The target was the FeS cluster biogenesis domain-containing protein from Coccomyxa.

Target sequence: MDSEPAAADHPAAMVKLSDAAVKRLRHVLETAASKDEIALRLTVEAGGCSGFSYKFDLGSGPTEDDYVVDCDGQKLIIDSVSHEFVKGATVDFADELIKSTFEVVDNPNAGGKCGCGSSFTPKDL

Starting antibody Fv, with heavy (HC) and light (LC) chains each numbered sequentially: VH: QVQLQQSGPELVRPGVSVKISCKGSGHSFDKYKTHWVRQSHVKSLEWIGVIYPYVLYTNYNQRFKGKATMTVDKSSSTAYLELARLTSEDSAIYYCSRHSLSPVKREVYWGQGTTLTVSS VL: DIMLTQSPLSLPVSLGDQASISCRSSQGLLDYYGNQSLEWYLQKPGQSPKLLIYKASNRYSGVPDRFSGSGSGTDFILKISRVEAEDLGVYYCFQDLEYPATFGGGTKLEIK

This is the structural model for those sequences.
């Protein structure tokens, strides 16, 4: 019997999940309305107050173009384009009185961010 | 089969602008970044800049800011390099190169080059 | 900016010789994954550059195994175990770990 792990199809993302993010993701996935919602996807898009924005969605499993963070069966997936702009960052979960949201913190690819925390300016290079 | 086709050679007078095209086929434009590079007799290969077509991020070598403008047309898988206020120092061969973004599947393609001659 | 310095500038060889080409960077080239972000290209006369080696030591698809790359820190070497006529041209090292991306000055491999 071959004992090799089956994780070779998707390279590991260089993105950390905080303890708060892991706990929240576990809850969200256990209560997901659709079987197609099996992972958290982080996408970087053009737009927002600082030029780029982070977008979090529940979605289906990784494609061939995705990097994966697997923390106790909880999956965060990031496409190869987005990964260029978030590698080295931490995904956290902010649970505040008036809002609860996943967020990106400590992003070494960001030169600055909007006060709302959902937008960033890529480092000027 | 992936191919990059650049626009043809240009012979121009000083002071004008030119726009060089780099059209790709056989690959997904959004999953690559495009580098622009020039090569002259005085200097070997000089990096001009990079453009990411999906997010429209650009980064220019400081030496070419104000000289070069990079744009894309996603529908035709074409990248463009516009060079302004040309002088004889801009005479060179200009290359586009598309690099895959995946760290496990390295793909690099080059256009055939576009020769630019700026005569006085 | 990361400066890449190649040596020698010209490397005359006889066919069948071993050749070594050096590239020194002004700083380390490790990325977040621990890979050396250094590539080697060959430009034959009248042609575009072609990728030979990526991540300092990985041969690109279709590149003969007589080409090997090595190095760490700031010192990188490309070796050709038995030079063939098709190997003649100018070799460049390249990094895009940080922008501006940069090339070495080139090493011309030519017949004695």
């Amino acid at each position: 019997m071959d004992s090799e792990p089956a994780a070779a199809d998707h390279p590991a993302a260089m993105v950390k999940l905080s303890d708060a993010a892991v706990k929240r993701l576990r809850h969200v996935l256990e209560t997901a309305a659709s079987k197609d919602e099996i992972a958290l996807r982080l996408t970087v898009e053009a737009g927002g107050c600082s030029g780029f924005s982070y977008k979090f969605d529940l979605g289906s499993g990784p494609t061939e173009d995705d990097y994966v963070v697997d923390c106790d069966g909880q999956k965060l997936i990031i496409d190869s384009v987005s990964h260029e702009f978030v590698k080295g960052a931490t995904v956290d979960f902010a649970d505040e009185l008036i809002k609860s949201t996943f967020e990106v913190v400590d992003n070494p690819n960001a030169g600055g961010k909007c006060g709302c925390g959902s937008s960033f300016t890529p480092k000027d290079l | 089969q992936v191919q990059l086709q650049q626009s043809g050679p240009e012979l121009v007078r000083p002071g004008v602008s030119v726009k060089i095209s780099c059209k790709g086929s056989g690959h997904s434009f959004d999953k690559y970044k495009t580098h622009w590079v020039r090569q002259s007799h005085v200097k070997s290969l000089e990096w001009i800049g990079v453009i990411y077509p999906y997010v429209l991020y650009t980064n220019y070598n400081q030496r070419f800011k104000g000289k070069a403008t990079m744009t894309v047309d996603k529908s035709s898988s074409t990248a463009y390099l516009e060079l302004a206020r040309l002088t004889s120092e801009d005479s060179a061969i200009y290359y586009c190169s598309r690099h895959s973004l995946s760290p496990v599947k390295r793909e690099v393609y080059w256009g055939q080059g576009t020769t630019l001659t700026v005569s006085s | 900016d990361i400066m890449l310095t190649q040596s020698p500038l010209s490397l005359p060889v006889s066919l069948g010789d071993q050749a070594s080409i050096s590239c020194r960077s002004s700083q380390g080239l490790l990325d977040y994954y621990g890979n050396q972000s250094l590539e080697w290209y060959l430009q034959k006369p009248g042609q575009s550059p072609k990728l030979l080696i990526y991540k300092a030591s990985n041969r690109y698809s279709g590149v003969p195994d007589r080409f090997s790359g090595s190095g760490s820190g700031t010192d990188f070497i490309l070796k050709i175990s038995r030079v063939e006529a098709e190997d003649l041209g100018v070799y460049y090292c390249f990094q895009d770990l940080e922008y501006p991306a940069t090339f070495g000055g080139g090493t011309k491999l030519e017949i004695k």

All structures here were computed, and every effect on binding is a prediction drawn from them, not a measurement.

## Variant 1: HC L101F

In the starting design, which served as the first reference, HC Leu101 of CDR-H3 lay against target Ser80, Val81 and Glu84. The complex with the HC L101F variant was predicted to be less tight. No reliable binding geometry emerged, possibly because a rigid ring fitted poorly where the smaller, branched leucine had sat.

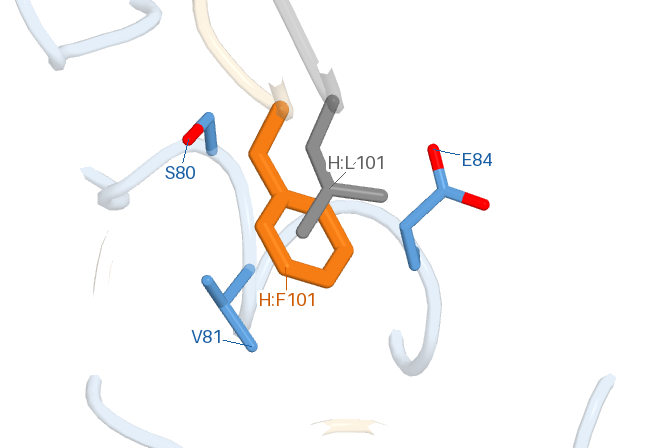
HC L101F, with the old side chain in gray, the new one in orange and target Ser80, Val81 and Glu84 in blue. The close-ups each come from a single predicted structure, whose polar contacts are dashed; the text follows the consensus of the predictions, so the two can differ.

## Variant 2: HC Y57P

HC Tyr57 in CDR-H2 touched target Phe52, Phe85 and Pro122 and hydrogen-bonded to the backbone of Lys123. The HC Y57P variant showed poorer predicted binding. Its contacts were uncertain, but proline would remove the ring facing this hydrophobic patch and might also distort the loop.

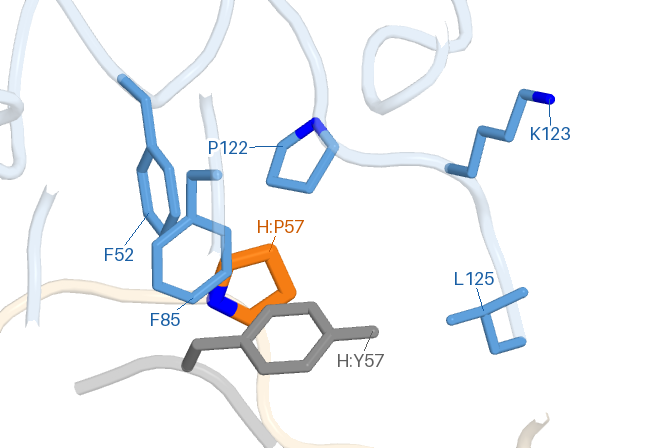
HC Y57P overlaid on the reference pose, near target Phe52, Phe85, Pro122 and Lys123.

## Variant 3: HC L101Y

HC L101Y put tyrosine in place of the leucine beside target Ser80, Val81 and Glu84. With this replacement, binding was expected to weaken, and the antibody could not be placed with confidence. Tyrosine, like phenylalanine, may have been too bulky or too flat for the site.

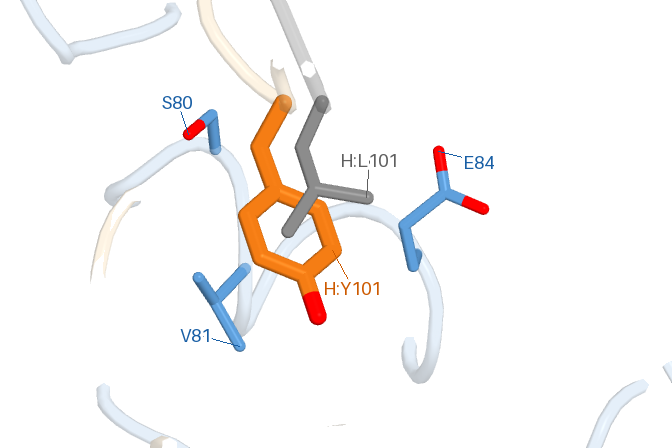
HC L101Y beside target Ser80, Val81 and Glu84.

## Variant 4: HC Y52H and LC Y33H

Two tyrosines became histidines. HC Tyr52 in CDR-H2 had touched target Glu84 and Phe85, hydrogen-bonding to Glu84; LC Tyr33 in CDR-L1 had touched target Met14 and His83, hydrogen-bonding to His83. The modelled complex was weaker than the reference and had no well-defined arrangement. The shorter, more polar histidines probably covered less surface, although their effects could not be separated.

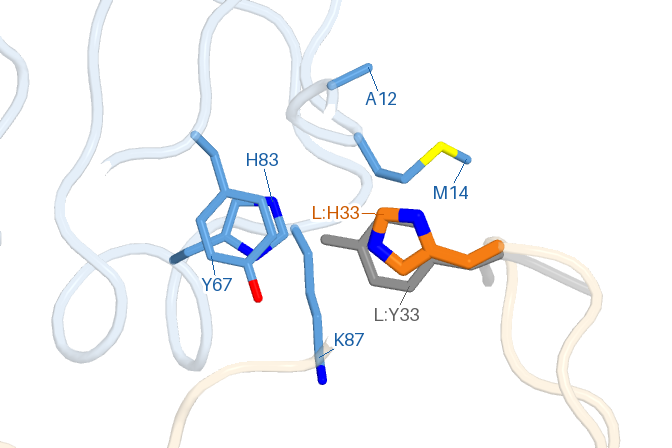
LC Y33H overlaid on the reference pose, near target Met14, Tyr67 and His83.

## Variant 5: HC Y54Q and LC Y32F/Y33H/Y99I

Four tyrosines were replaced together. HC Tyr54 had rested on target Val81, LC Tyr32 on Met14, Lys87 and Pro108, and LC Tyr33 on Met14 and His83; LC Tyr99 in CDR-L3 had no lasting contact. The variant showed poorer computed binding. Its contacts were unresolved, leaving lost aromatic surface as a plausible but unassigned cause.

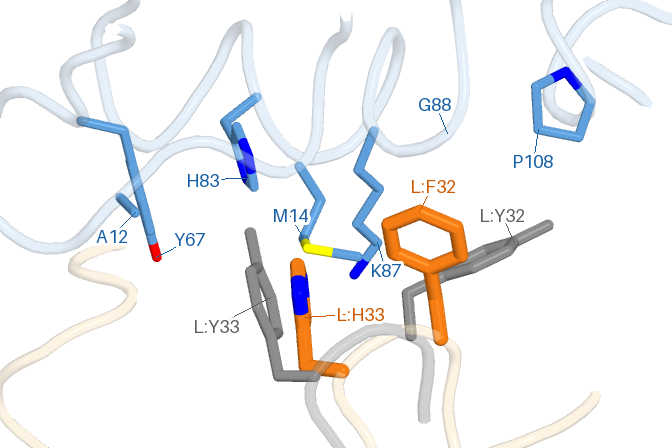
LC Y32F/Y33H overlaid on the reference pose, near target Met14, His83, Lys87 and Pro108.

## Variant 6: HC Y57R/L101G

These replacements removed the HC Tyr57 ring from target Phe52, Phe85 and Pro122, and the HC Leu101 side chain from Ser80, Val81 and Glu84. When both were introduced, predicted binding weakened. No dependable structure resulted; either a charge facing the hydrophobic patch or the gap left by glycine could have contributed.

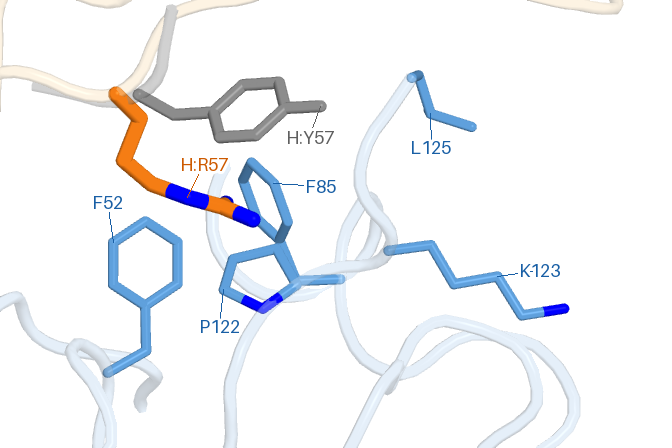
HC Y57R overlaid on the reference pose, near target Phe52, Phe85 and Pro122.

## Variant 7: HC K33F

HC Lys33 in CDR-H1 only grazed target Glu84. The complex with the HC K33F variant was predicted to be less tight than the reference, and its geometry was uncertain. So faint a contact hardly explained the result, though lysine's positive charge may have complemented the acidic surface from a distance.

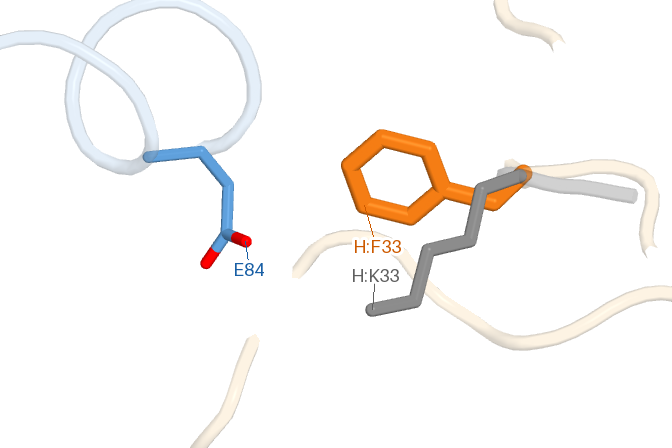
HC K33F overlaid on the reference pose, near target Glu84.

## Variant 8: LC Y33S

LC Y33S shortened the residue lying against target Met14 and His83. The variant showed poorer predicted binding, with no trustworthy placement on the target. Serine retained a hydroxyl, so the loss suggested that tyrosine's broad ring or longer reach mattered.

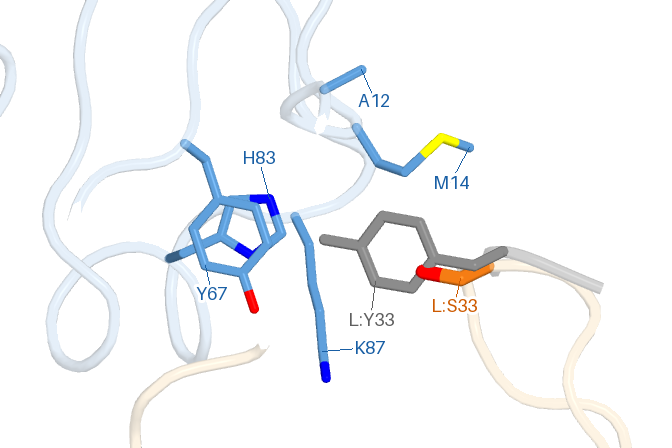
LC Y33S overlaid on the reference pose, near target Met14, Tyr67 and His83.

## Variant 9: HC Y57F/N59L

In CDR-H2, HC Tyr57, which had hydrogen-bonded to the target's Lys123 backbone, lost its hydroxyl, and HC Asn59, which had brushed target Asp124, became leucine. With this pair introduced, binding was predicted to improve, and the variant became the reference.

HC Phe57 gave up the hydrogen bond but stayed against Phe52, Phe85 and Pro122, while HC Leu59 met the target's terminal Asp124 and Leu125. In the framework, HC Trp47 reached Leu125 and HC Lys65 formed a salt bridge with Asp124. LC Tyr33 exchanged its His83 contacts for Ala12, and LC Tyr32 left Lys87. A nonpolar seat for the target's tail probably outweighed the losses, although neither replacement was tested alone.

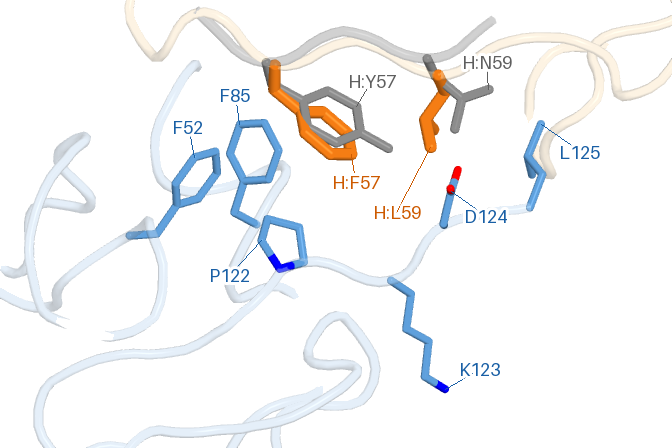
HC Y57F/N59L with target Phe52, Phe85, Pro122, Lys123, Asp124 and Leu125.

## Variant 10: HC S102V

HC Ser102 in CDR-H3 made only glancing contact with target Glu64, Asp65 and Ser80. The complex with the HC S102V variant was computed to be far weaker than the reference. Its contacts could not be established. Valine may have crowded the loop or put nonpolar bulk beside carboxylates better served by a hydroxyl.

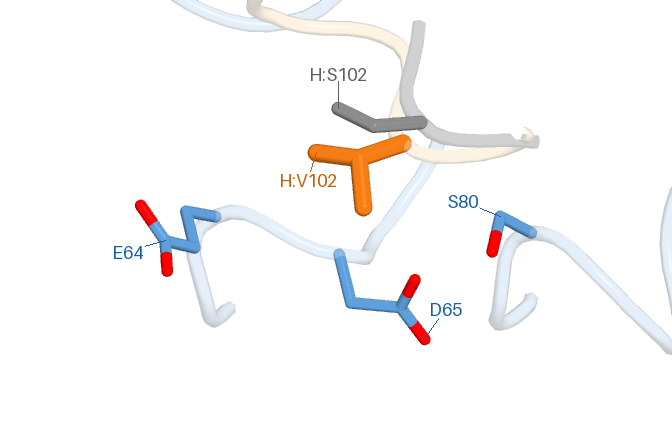
HC S102V beside target Glu64, Asp65 and Ser80.

## Variant 11: HC Y54R

HC Tyr54 in CDR-H2 had leaned only on target Val81. The HC Y54R variant showed far better predicted binding and became the reference.

Arginine kept the Val81 contact, formed a salt bridge with target Asp79, and hydrogen-bonded to Ser82 and the Val44 backbone. Its aliphatic stem apparently stood in for the ring, while its guanidinium group engaged polar partners that tyrosine had left unused. The gain came despite the loss of a salt bridge from HC Lys31 to target Asp65 and of LC Tyr33's contact with Met14.

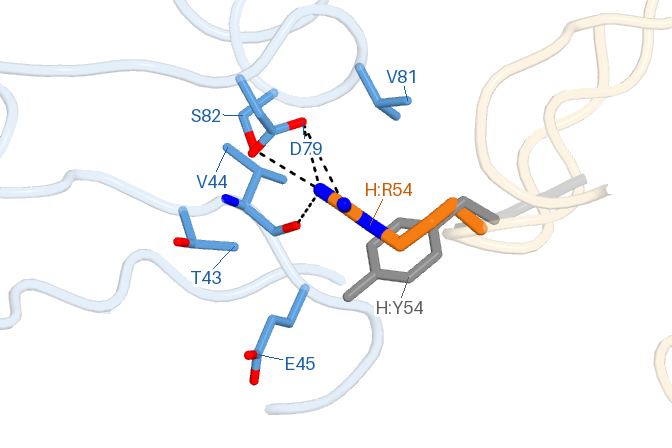
HC Y54R among target Val44, Asp79, Val81 and Ser82.

## Variant 12: HC T34V/V55M/S100T/V104K

HC Val55 had touched target Glu45, Phe52 and Phe85, and HC Val104 had skimmed Glu64; HC Thr34 and HC Ser100 had no persistent target contacts. When all four were replaced, modelled binding improved, and the set was carried forward as the reference.

HC Met55 kept valine's partners and added target Val44, Ala46 and Val81. HC Lys104 settled against Glu64, while HC Val34 and HC Thr100 remained unengaged. The long, flexible methionine plausibly filled its largely hydrophobic site more completely, and lysine may have suited its acidic neighbor, but no single contribution was isolated.

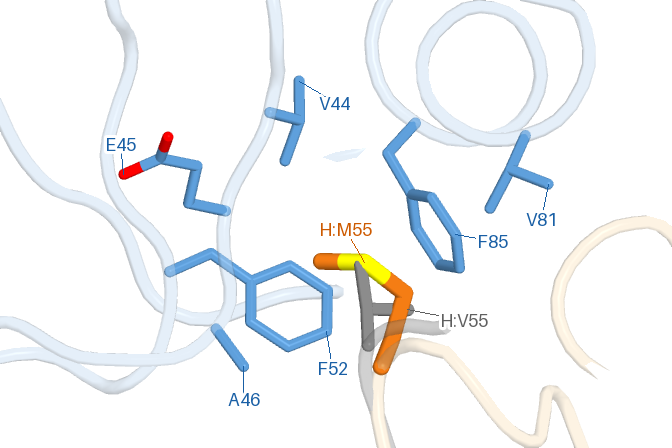
HC V55M among target Val44, Glu45, Ala46, Phe52, Val81 and Phe85.

## Variant 13: HC L59A and LC P100L

HC Leu59 had lain against target Asp124 and Leu125, while LC Pro100 in CDR-L3 scarcely reached Leu125. With both replaced, the complex was predicted to be less tight than the reference.

HC Ala59 no longer held the tail, and HC Trp47 also lost Leu125. LC Leu100 now touched Leu125, LC Glu98 formed a salt bridge with target Lys123, and LC Tyr33 regained His83. These light-chain contacts seemingly did not compensate for the lost heavy-chain packing.

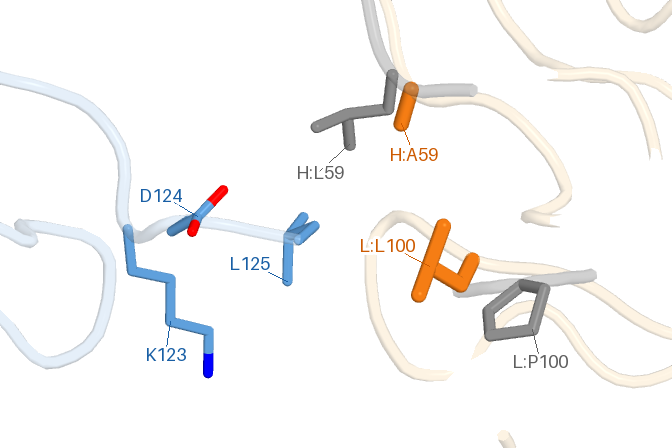
HC L59A and LC P100L beside target Lys123, Asp124 and Leu125.

## Variant 14: HC K31D/Y52H/R54Y/L101A

This set changed HC Lys31, marginally touching target Asp65 and Val81; HC Tyr52, hydrogen-bonded to Glu84; HC Arg54, paired with Asp79; and HC Leu101, resting on Ser80, Val81 and Glu84. The variant showed far poorer predicted binding and no convincing docked arrangement. Undoing the arginine network was probably costly, given variant 11, and an added negative charge near Asp65 and the smaller side chains may have compounded the loss.

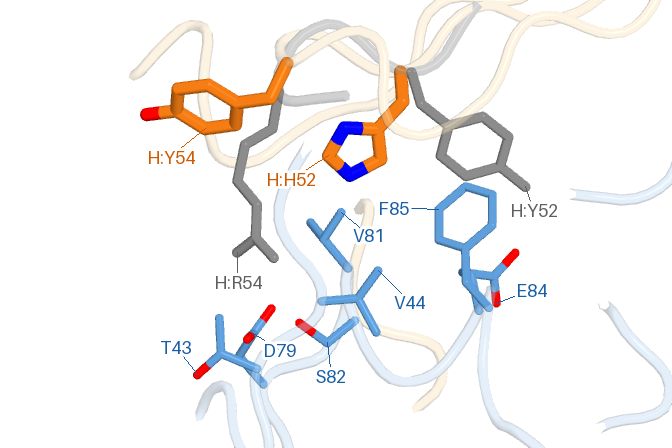
HC Y52H/R54Y overlaid on the reference pose, near target Asp79, Val81, Ser82, Glu84 and Phe85.

## Variant 15: HC L101N/P103A

In CDR-H3, HC Leu101 had covered target Ser80, Val81 and Glu84, and HC Pro103 had lain along Asp65, Asp66 and Tyr67. Once both were replaced, binding was expected to weaken.

HC Asn101 retained only Ser80, and HC Ala103 only Tyr67, to which its backbone now made a hydrogen bond. HC Tyr52 lost Glu84 and HC Met55 lost Ala46, suggesting that reduced packing in one loop had unsettled its neighbor.

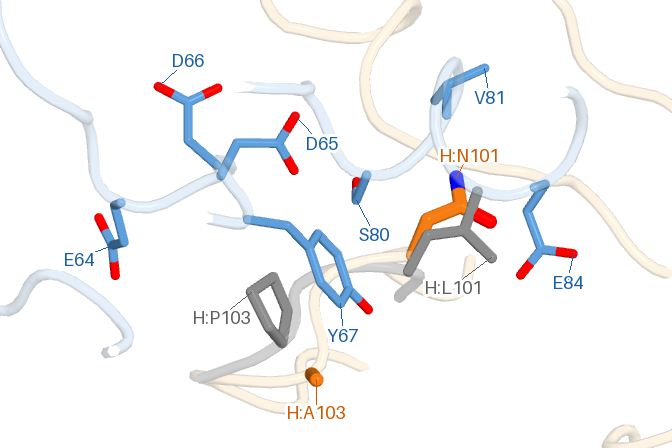
HC L101N/P103A with target Asp65, Asp66, Tyr67, Ser80, Val81 and Glu84.

## Variant 16: HC M55V/L59N/R106P and LC E98N

HC Met55, in the site around target Phe52 and Phe85, and HC Leu59, against Asp124 and Leu125, reverted to their starting residues. HC Arg106 and LC Glu98, also replaced, had no stable target contacts. The modelled complex was far less tight than the reference.

HC Val55 lost Val44, Ala46 and Val81, HC Asn59 merely brushed Asp124, and HC Trp47 and LC Tyr99 both released Leu125. HC Ser102 gained a hydrogen bond to Asp65, and LC Tyr33 touched His83. Lost nonpolar packing was the likely cause, although HC Pro106 and LC Asn98, neither engaging the target, could have altered their loops.

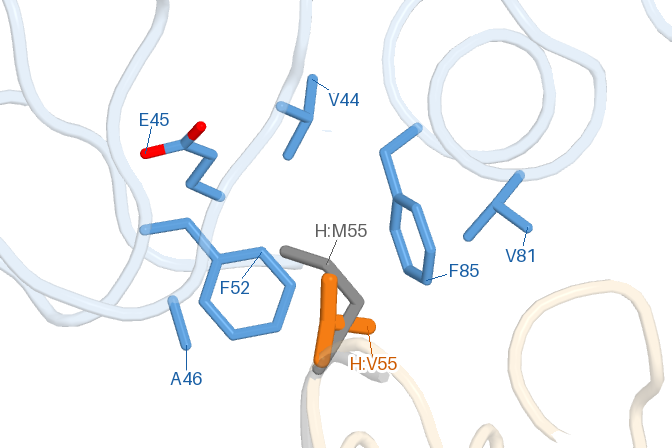
HC M55V among target Val44, Glu45, Ala46, Phe52, Val81 and Phe85.

## What the predictions favored

The best design was variant 12, carrying HC T34V/Y54R/V55M/Y57F/N59L/S100T/V104K and an unchanged LC. It was predicted to bind far better than the starting antibody.

Final sequence: VH: QVQLQQSGPELVRPGVSVKISCKGSGHSFDKYKVHWVRQSHVKSLEWIGVIYPRMLFTLYNQRFKGKATMTVDKSSSTAYLELARLTSEDSAIYYCSRHTLSPKKREVYWGQGTTLTVSS VL: DIMLTQSPLSLPVSLGDQASISCRSSQGLLDYYGNQSLEWYLQKPGQSPKLLIYKASNRYSGVPDRFSGSGSGTDFILKISRVEAEDLGVYYCFQDLEYPATFGGGTKLEIK

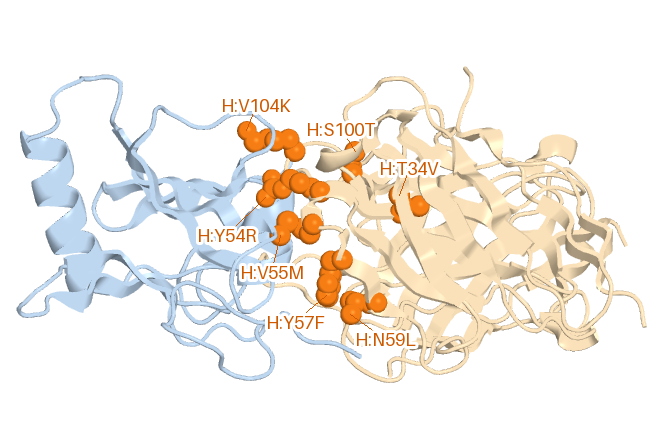
The whole final complex, with the target pale blue, the binder pale orange and side chains differing from the start as orange spheres.

The predictions favored an interface built around CDR-H2. The clearest preference was for arginine at HC 54, reaching target Asp79, Ser82 and the Val44 backbone. Combined replacements supported a long nonpolar side chain at HC 55, an aromatic ring at HC 57 against target Phe52 and Phe85, leucine at HC 59 against Leu125, and tyrosine at HC 52 beside Glu84. Elsewhere the models preferred HC Leu101, the small, polar HC Ser102, LC Tyr33 near target Met14 and, less certainly, HC Pro103 against Tyr67.

The changes to avoid, on these predictions, were aromatic rings at HC 33 or HC 101, proline at HC 57, serine at LC 33 and especially valine at HC 102. New polar contacts appeared most useful when the nonpolar packing around them was preserved.